The target is an N-acetyltransferase from Bacillota, or possibly one domain of that enzyme. Its site consists mostly of β-strands, bordered by loops and part of a helix, and the binder is an antibody Fv.

Target sequence: MTYQLEENRILATDEHGTELGELNFTQNGDEWIITHVGVSVAARRKGLGGALVQKAVQYARDKHKKITPLCSFAVSEFANNPSYKSVLAE

Starting design: VH: QVQLVQSGAEVKKPGASVKVSCKASGYTFTSYLMNWVRQAPRQGLEWMGMIKSKFGDTRYAQKFKDRVTMTRDTSTSTVYMELSSLRSEDTAVYYCARTPVGQPISGLDYWGQGTLVTVSS VL: DIVMTQTPLSLSVTPGQPASISCRSSESLGLIGGYQLLYWYLHKPGQPPQLLIYLASNRFSGVPDRFSGSGSGTDFTLKISRVEAEDVGVYYCMQYVGDLLTFGGGTKVEIK

This is the structural model for those sequences.
Amino acid sequence: MTYQLEENRILATDEHGTELGELNFTQNGDEWIITHVGVSVAARRKGLGGALVQKAVQYARDKHKKITPLCSFAVSEFANNPSYKSVLAE
Amino acid sequence: QVQLVQSGAEVKKPGASVKVSCKASGYTFTSYLMNWVRQAPRQGLEWMGMIKSKFGDTRYAQKFKDRVTMTRDTSTSTVYMELSSLRSEDTAVYYCARTPVGQPISGLDYWGQGTLVTVSS
Amino acid sequence: DIVMTQTPLSLSVTPGQPASISCRSSESLGLIGGYQLLYWYLHKPGQPPQLLIYLASNRFSGVPDRFSGSGSGTDFTLKISRVEAEDVGVYYCMQYVGDLLTFGGGTKVEIK
Repeated sequence: MTYQLEENRILATDEHGTELGELNFTQNGDEWIITHVGVSVAARRKGLGGALVQKAVQYARDKHKKITPLCSFAVSEFANNPSYKSVLAE
Repeated sequence: QVQLVQSGAEVKKPGASVKVSCKASGYTFTSYLMNWVRQAPRQGLEWMGMIKSKFGDTRYAQKFKDRVTMTRDTSTSTVYMELSSLRSEDTAVYYCARTPVGQPISGLDYWGQGTLVTVSS
Repeated sequence: DIVMTQTPLSLSVTPGQPASISCRSSESLGLIGGYQLLYWYLHKPGQPPQLLIYLASNRFSGVPDRFSGSGSGTDFTLKISRVEAEDVGVYYCMQYVGDLLTFGGGTKVEIK
């Protein structure tokens, strides 16, 4: 599983380059607003959605950004993972 | 120019299914999700669900989740909404409306022209 | 589900006079960061619905400045400073919290 940070998304691909999932966000200054998490049918229910949010947190820490989780999946992941509070906006 | 062009009006009998199409042009299809909203006669707007064009993942309103199926074809930039086990109360105008995947903050920004589905015996 | 209640059900307005439409939600529409996930739409006769206001107070592209939105939490208002004939139609509020969208019941605006 390879993760790639783009300007407004994180893309997850397998060893063959097949796109399996993405996390989308809007940038507002130093804030990333997570707007969607999408996972392909083939990759659903394998924890990829949670892994994408975890990667967003890691990238935000590395780039000194704060995250506002907007979509319901991201809200739930932040609620269930207290360590993510370190990058939570406000 | 953004366009959402829906398939034509349908007349169905109770118990049948209907499949409405929405063909998108003028933007990057896989950067948006597509919503379906209906309006029955003398009623307000009712959201049915959405499909994300890139991976085909869906979210359905609880009322419709057992009867609605949304699919898409990225090669034709088209989404489909199929409603099964039709009843007379499903008579409505059905709209597709898009939302940016990276900016759902803007809501439903462009809408199709609407498709009248009439369910009568 | 979040229930959206609009008042009034209808308005009859003299041209050039102001109009005010209220929308109340059963739960707060505010999220972390202060975003109010509340939207206003106008459904004119013979046309699909059109977006007027996003995030409670921001006018969508091309919307005249006589339209303004305000509010937070559970109480929101759409104001039209001077109603024109082209403003006739049914106005809907909509919420987008939790990736589930619900509309208010609508407010019909007419010219008298």

Binder residues are labelled HC (heavy chain) or LC (light chain), and numbering is sequential along each chain. Every structure and binding effect described here is a computational prediction, not a measurement. Each new design is compared with the working design, the best one so far, which at first is the starting design.

HC Lys54Asn and HC Gly56Gln, made together in CDR-H2, render the binder far less sticky toward the target in the prediction. HC Lys54 forms a salt bridge with target Glu19 and rests against Glu22, although it also lies near the like charge of Arg9. HC Gly56 only grazes target Arg44. The mutant cannot be placed reliably on the target. Losing the charge or crowding the glycine position could each be responsible, and neither mutation is kept.

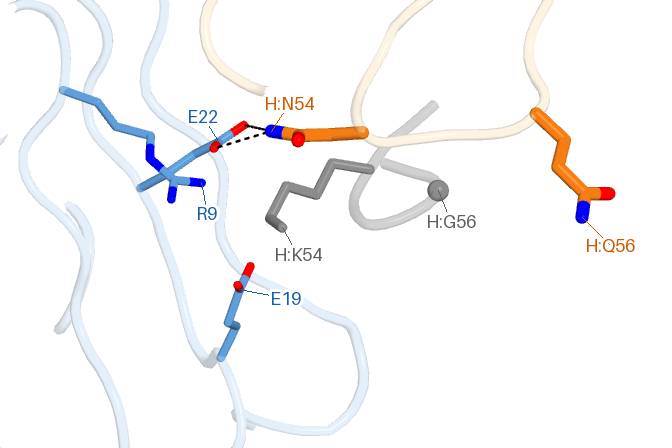
HC Lys54Asn and HC Gly56Gln, with old side chains in gray, new ones in orange, and target Arg9, Glu19 and Glu22 in blue. Here and below, any dashes link polar atoms that lie close in one sampled model; the description keeps to bonds found in a majority of the models.

HC Asp57Asn, within CDR-H2, is predicted to disfavor binding. The aspartate makes only glancing contact with target Val37, Gly38, Val39 and Arg44. Asparagine keeps its shape and removes its charge, but this design yields no trustworthy binding geometry, so contacts cannot explain the decline. The working design is unchanged.

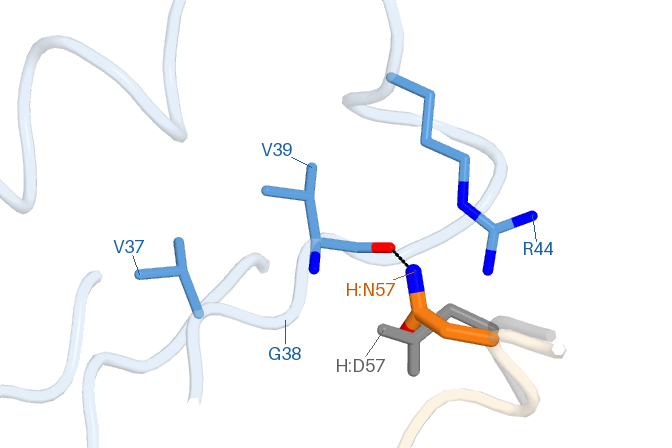
HC Asp57Asn beside target Val37, Gly38, Val39 and Arg44.

HC Gln103Leu, in CDR-H3, appears inconsequential for predicted binding. Glutamine brushes target Thr26 and Thr35, whereas leucine packs against Thr26 and forms a backbone hydrogen bond to it. Elsewhere, LC Gly33 gains a backbone hydrogen bond to target Asn28, while HC Lys52 loses its packing against target Glu22. The gains and the loss may cancel, and glutamine stays.

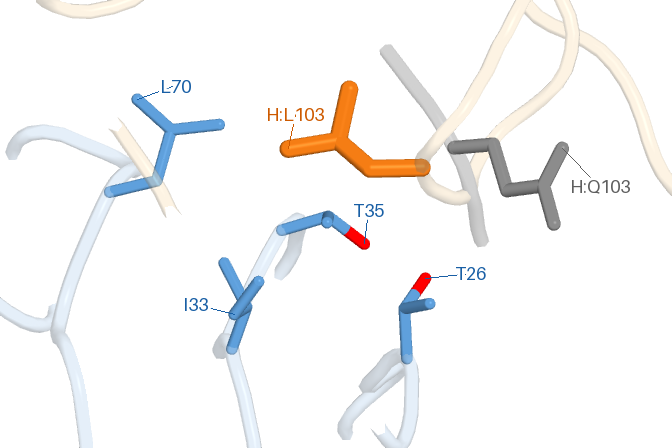
HC Gln103Leu with target Thr26, Ile33, Thr35 and Leu70.

HC Phe55Ala is expected to make the binder far less sticky. This CDR-H2 phenylalanine lies across two stretches of the target, Glu19 to Glu22 and Gly38 to Ser40. Each includes a glycine, which probably lets the flat ring settle close to the backbone. A methyl group cannot cover the same surface, and the alanine design has no well-defined placement. Phenylalanine is retained.

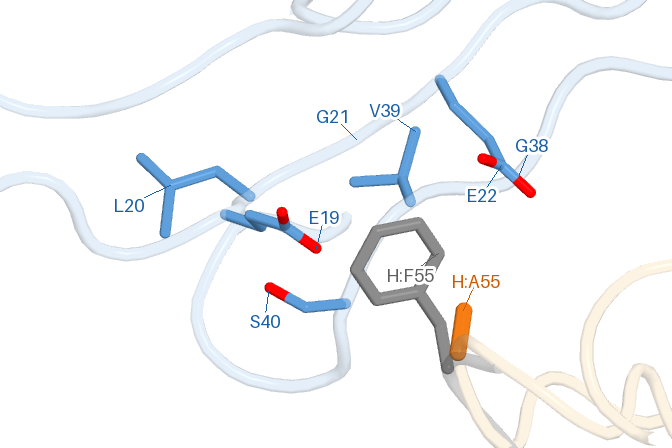
HC Phe55Ala laid onto the earlier design's pose, with target Glu19 to Glu22 and Gly38 to Ser40.

HC Lys54Glu in CDR-H2, combined with HC Pro100Tyr in CDR-H3, strongly disfavors computed binding. The first mutation puts a negative charge where lysine pairs with target Glu19 and touches Glu22. The second replaces a rigid proline, which just reaches target His36, with a large aromatic residue. No convincing complex emerges. Charge repulsion and a distorted loop are both plausible causes, and the pair is discarded.

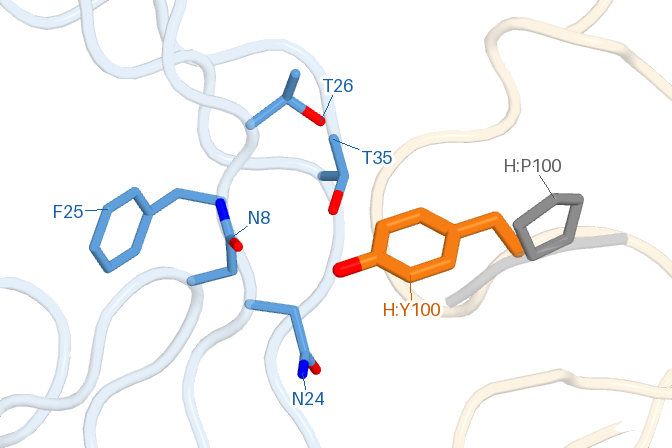
HC Pro100Tyr laid onto the earlier design's pose, with target Asn8, Asn24, Phe25, Thr26 and Thr35.

HC Val101Gln, in CDR-H3, appears highly detrimental to predicted binding. Valine sits against target Asn24 and His36, and its backbone hydrogen-bonds to Thr35. With glutamine, the binder's position becomes uncertain. Although these target residues are polar, an amide buried among them may give up water without finding suitably oriented partners. The mutation is dropped.

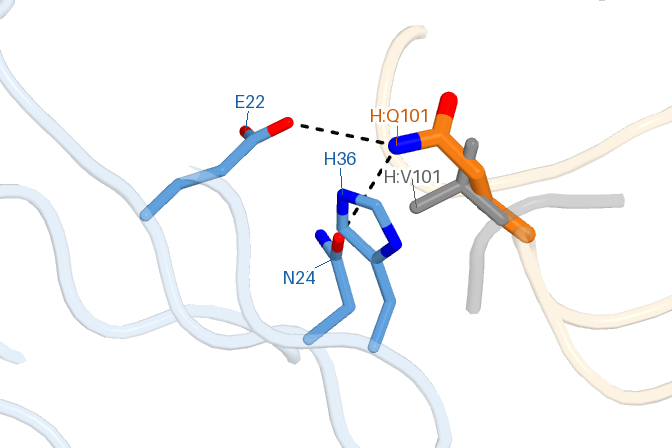
HC Val101Gln near target Glu22, Asn24 and His36.

LC Tyr96Ser, in CDR-L3, renders the modelled binder less sticky. Tyrosine makes only marginal contact with target His36, yet the serine design cannot be positioned with confidence. So light a contact does not explain the loss, though the ring may support the neighboring binder loops. Tyrosine stays.

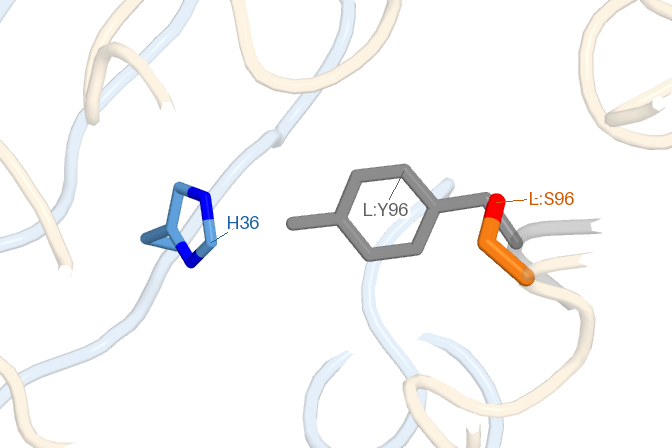
LC Tyr96Ser beside target His36.

HC Val101Ile has an essentially neutral influence on predicted binding. Isoleucine preserves the packing against target Asn24 and His36 but lacks the backbone hydrogen bond to Thr35. Meanwhile, HC Lys52 trades its packing against target Glu22 for packing against His36. The position seems to tolerate a slightly larger aliphatic side chain, but with no clear gain the mutation is not adopted.

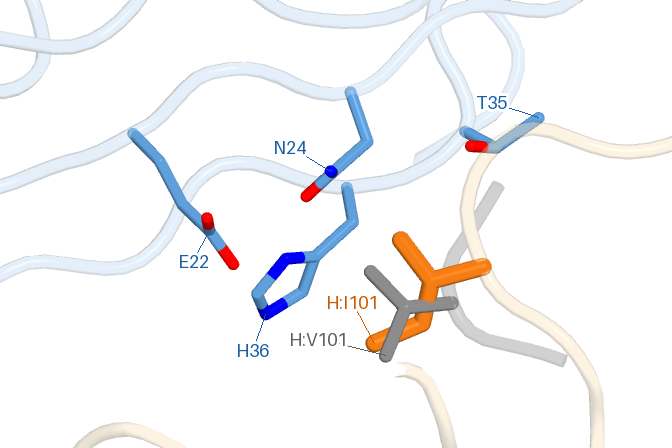
HC Val101Ile with target Glu22, Asn24, Thr35 and His36.

HC Val101Leu together with LC Gly33Ser appears beneficial to computed binding. Leucine keeps the contacts with target Asn24 and His36 and gives up the backbone hydrogen bond to Thr35. In CDR-L1, serine lightly touches target Thr68, Pro69 and Leu70, where glycine has no consistent contact. HC Lys52 also gains both packing and a hydrogen bond with target His36. A better fit around that histidine may account for the gain, but neither mutation can be credited alone. Both enter the working design.

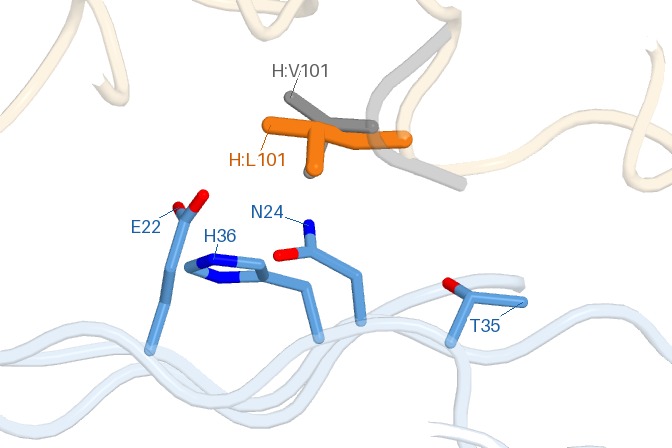
HC Val101Leu with target Glu22, Asn24, Thr35 and His36.

HC Leu101Arg with LC Ile32Leu is predicted to leave the binder far less sticky. In the working design, HC Leu101 lies against target Asn24 and His36, and LC Ile32, in CDR-L1, meets the target helix at Val75. The mutant finds no dependable binding orientation. A long, charged side chain may be hard to bury at HC position 101, as the glutamine result also suggests for a polar one, but the LC mutation could contribute. Neither is kept.

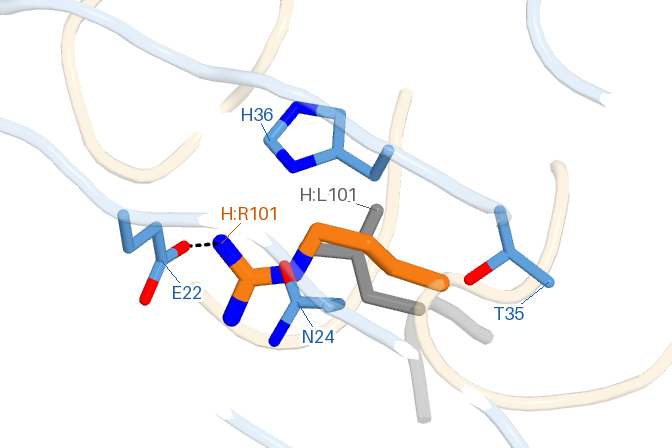
HC Leu101Arg near target Glu22, Asn24, Thr35 and His36.

HC Asp57Trp disfavors binding in the prediction. Aspartate now skims target His36, Val37, Gly38 and Arg44, whereas tryptophan presses directly against His36. HC Ile105 gains contact with target Ile33, but HC Leu33 loses its packing against target His36. The bulky indole may displace a better-fitting partner of the histidine, and it is set aside.

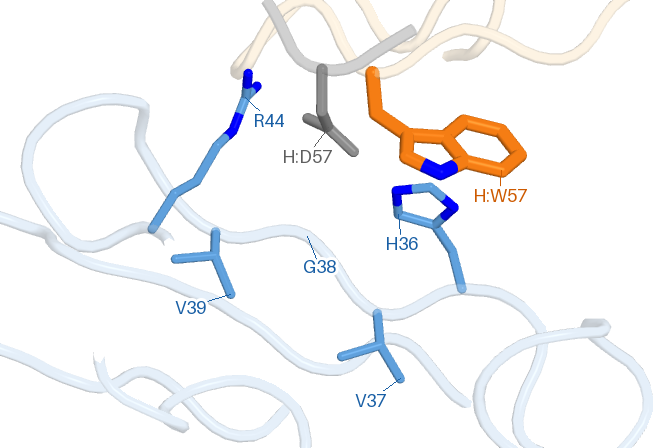
HC Asp57Trp beside target His36 to Val39 and Arg44.

HC Asp57Asn, made this time on the current working design, appears beneficial to predicted binding. In place of the aspartate's loose contacts, asparagine packs against target Gly38. A neutral amide is generally easier than a carboxylate to bury against a strand. That cannot be the whole explanation, because the same mutation fares worse in the starting design. Its effect apparently depends on HC Val101Leu, LC Gly33Ser or both. Asparagine is carried forward.

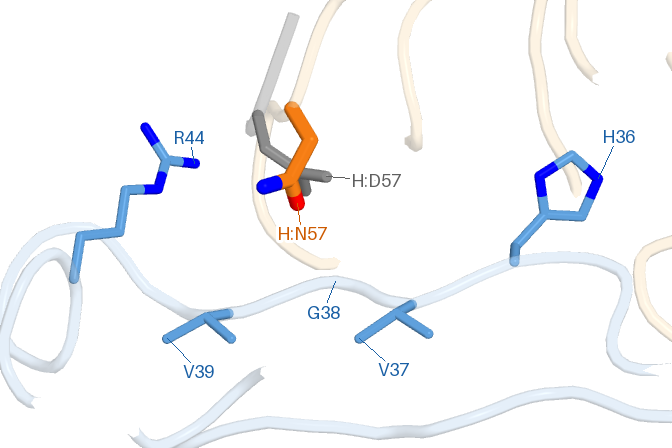
HC Asp57Asn beside target His36 to Val39 and Arg44.

HC Leu33Tyr, in CDR-H1, is computed to make the binder far less sticky. Leucine packs against target His36, and tyrosine keeps that contact while adding a hydrogen bond to the histidine. However, HC Asn57 loses its packing against target Gly38. The larger ring may disturb the surrounding fit at a cost that the new bond cannot repay. Leucine stays.

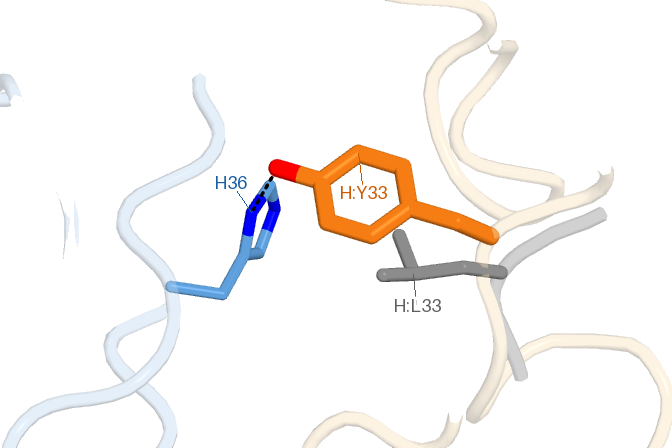
HC Leu33Tyr next to target His36.

HC Leu33Val, at the same position, disfavors predicted binding. Valine still touches target His36, and LC Ser33 gains packing and a backbone hydrogen bond with target Glu31, so the contacts do not explain the decline. Taken with the tyrosine result, it suggests that leucine's length and shape suit this space. The working design is unchanged.

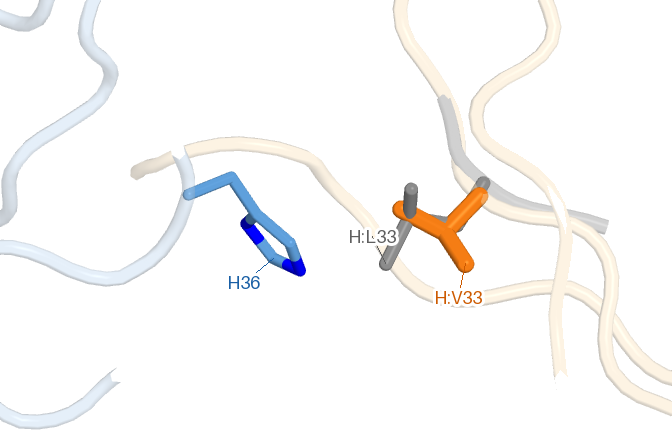
HC Leu33Val next to target His36.

LC Asp99Glu, in CDR-L3, appears strongly detrimental to modelled binding. Aspartate rests against target Cys71 and hydrogen-bonds to Ser72. Glutamate keeps the Cys71 contact but hydrogen-bonds to target His36 instead, while LC Ser33 gains a backbone hydrogen bond to target Glu31. Since the charge is the same, reach is the likely cause: the shorter side chain holds its carboxylate by target Ser72, where a loop gives way to a helix. Aspartate is retained.

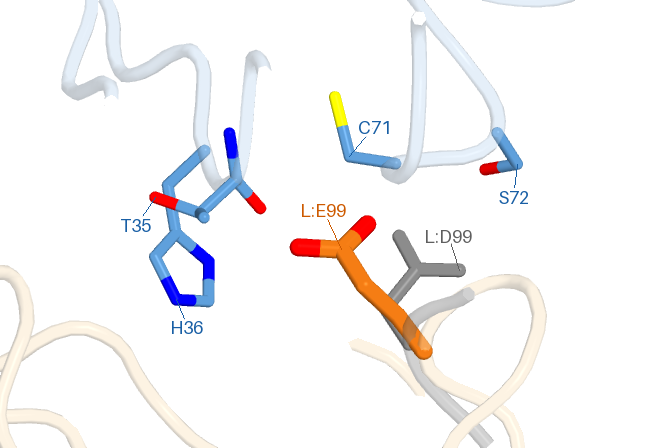
LC Asp99Glu with target Thr35, His36, Cys71 and Ser72.

HC Asn57Asp with LC Ile32Leu renders the binder less sticky in the prediction. The restored aspartate exchanges packing against target Gly38 for faint contacts with Val37, Gly38 and Arg44. LC Ile32, modelled here against target Glu90, becomes a leucine that also reaches Leu88, and LC Leu31 gains contact with target Leu70. The decline agrees with the preference for asparagine in this background, although the LC mutation's own effect is not isolated. Both mutations are dropped.

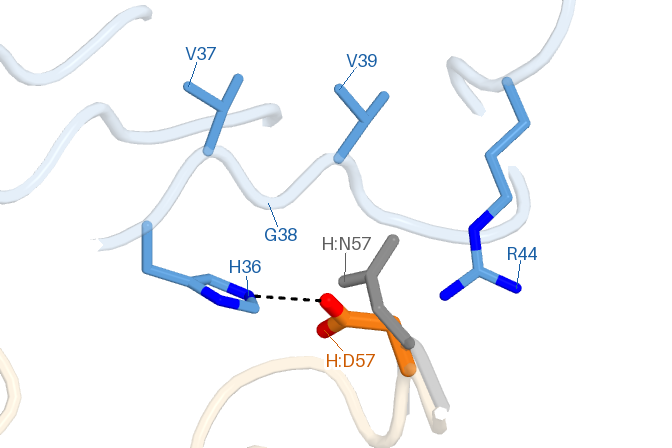
HC Asn57Asp beside target His36 to Val39 and Arg44.

LC Tyr35Thr, within CDR-L1, is expected to disfavor binding. Tyrosine lies against target Asn28 and Ile33, while threonine offers only a hydrogen bond to Asn28. HC Gln103 gains contact with target Gln27, but the new interactions apparently do not replace the ring's cover of the nonpolar target Ile33. Tyrosine stays.

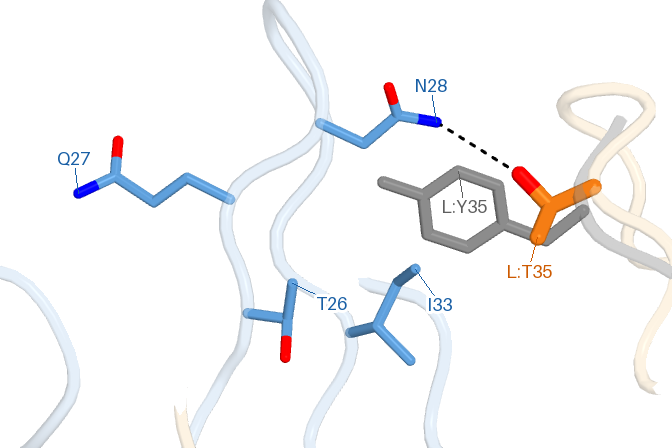
LC Tyr35Thr with target Thr26, Gln27, Asn28 and Ile33.

LC Gly98Leu, in CDR-L3, appears beneficial to computed binding. Glycine scarcely reaches target Leu70, whereas leucine packs against Ser72 and Val75 on the target helix. The added side chain probably buries surface that glycine leaves open, with the valine as a natural hydrophobic partner. The mutation joins the working design.

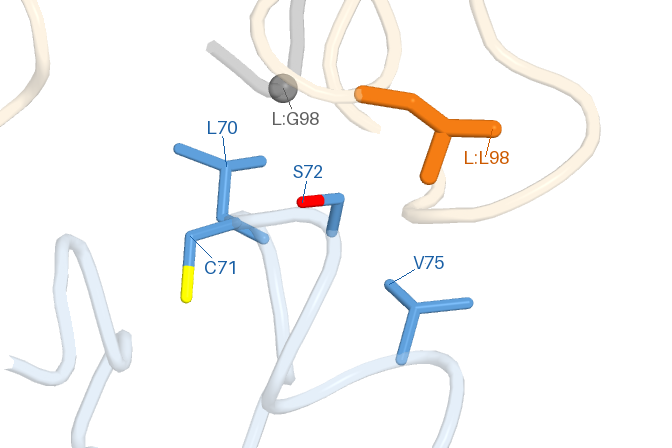
LC Gly98Leu with target Leu70, Cys71, Ser72 and Val75.

The best design overall therefore carries HC Asp57Asn, HC Val101Leu, LC Gly33Ser and LC Gly98Leu. It is predicted to bind far better than the starting design, and its interface is modelled with confidence.

Final design: VH: QVQLVQSGAEVKKPGASVKVSCKASGYTFTSYLMNWVRQAPRQGLEWMGMIKSKFGNTRYAQKFKDRVTMTRDTSTSTVYMELSSLRSEDTAVYYCARTPLGQPISGLDYWGQGTLVTVSS VL: DIVMTQTPLSLSVTPGQPASISCRSSESLGLISGYQLLYWYLHKPGQPPQLLIYLASNRFSGVPDRFSGSGSGTDFTLKISRVEAEDVGVYYCMQYVLDLLTFGGGTKVEIK

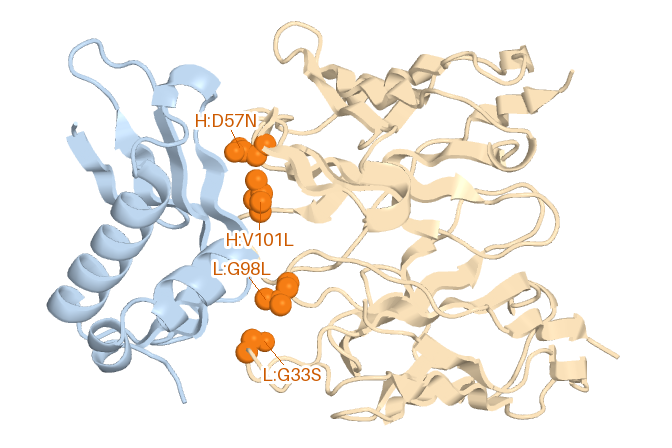
The whole final complex, with the target in pale blue, the binder in pale orange, and side chains that differ from the start as orange spheres.

Along the target's strands, the predictions favor an aromatic ring at HC Phe55, spread over target Gly21, Gly38 and their neighbors. Positive charges accompany it, with HC Lys52 paired to target Glu22 and HC Lys54 to target Glu19. Around target His36 they favor medium-sized aliphatic side chains, with leucine at HC positions 33 and 101 in the best design. Once HC Leu101 and LC Ser33 are present, they prefer asparagine at HC position 57, which in the final complex touches target Gly38 and hydrogen-bonds to the backbone of Val39.

Across the rest of the site, the favored interface is largely nonpolar. HC Ile105 and LC Leu37 cover target Leu70, LC Ile32 and LC Leu98 meet target Val75, and LC Tyr35 lies over target Ile33. Beside them, the short carboxylate side chain of LC Asp99 hydrogen-bonds to the backbone of target Ser72.

The predictions argue against shrinking HC Phe55, LC Tyr35 or LC Tyr96, placing a long polar side chain at HC position 101, putting bulky rings at HC positions 33 or 57, shortening HC Leu33, or lengthening LC Asp99. Replacing HC Lys54 also looks risky, though it is tested only alongside other mutations. At this site, they favor side chains that fit the available space and preserve neighboring contacts over those that merely add a hydrogen bond.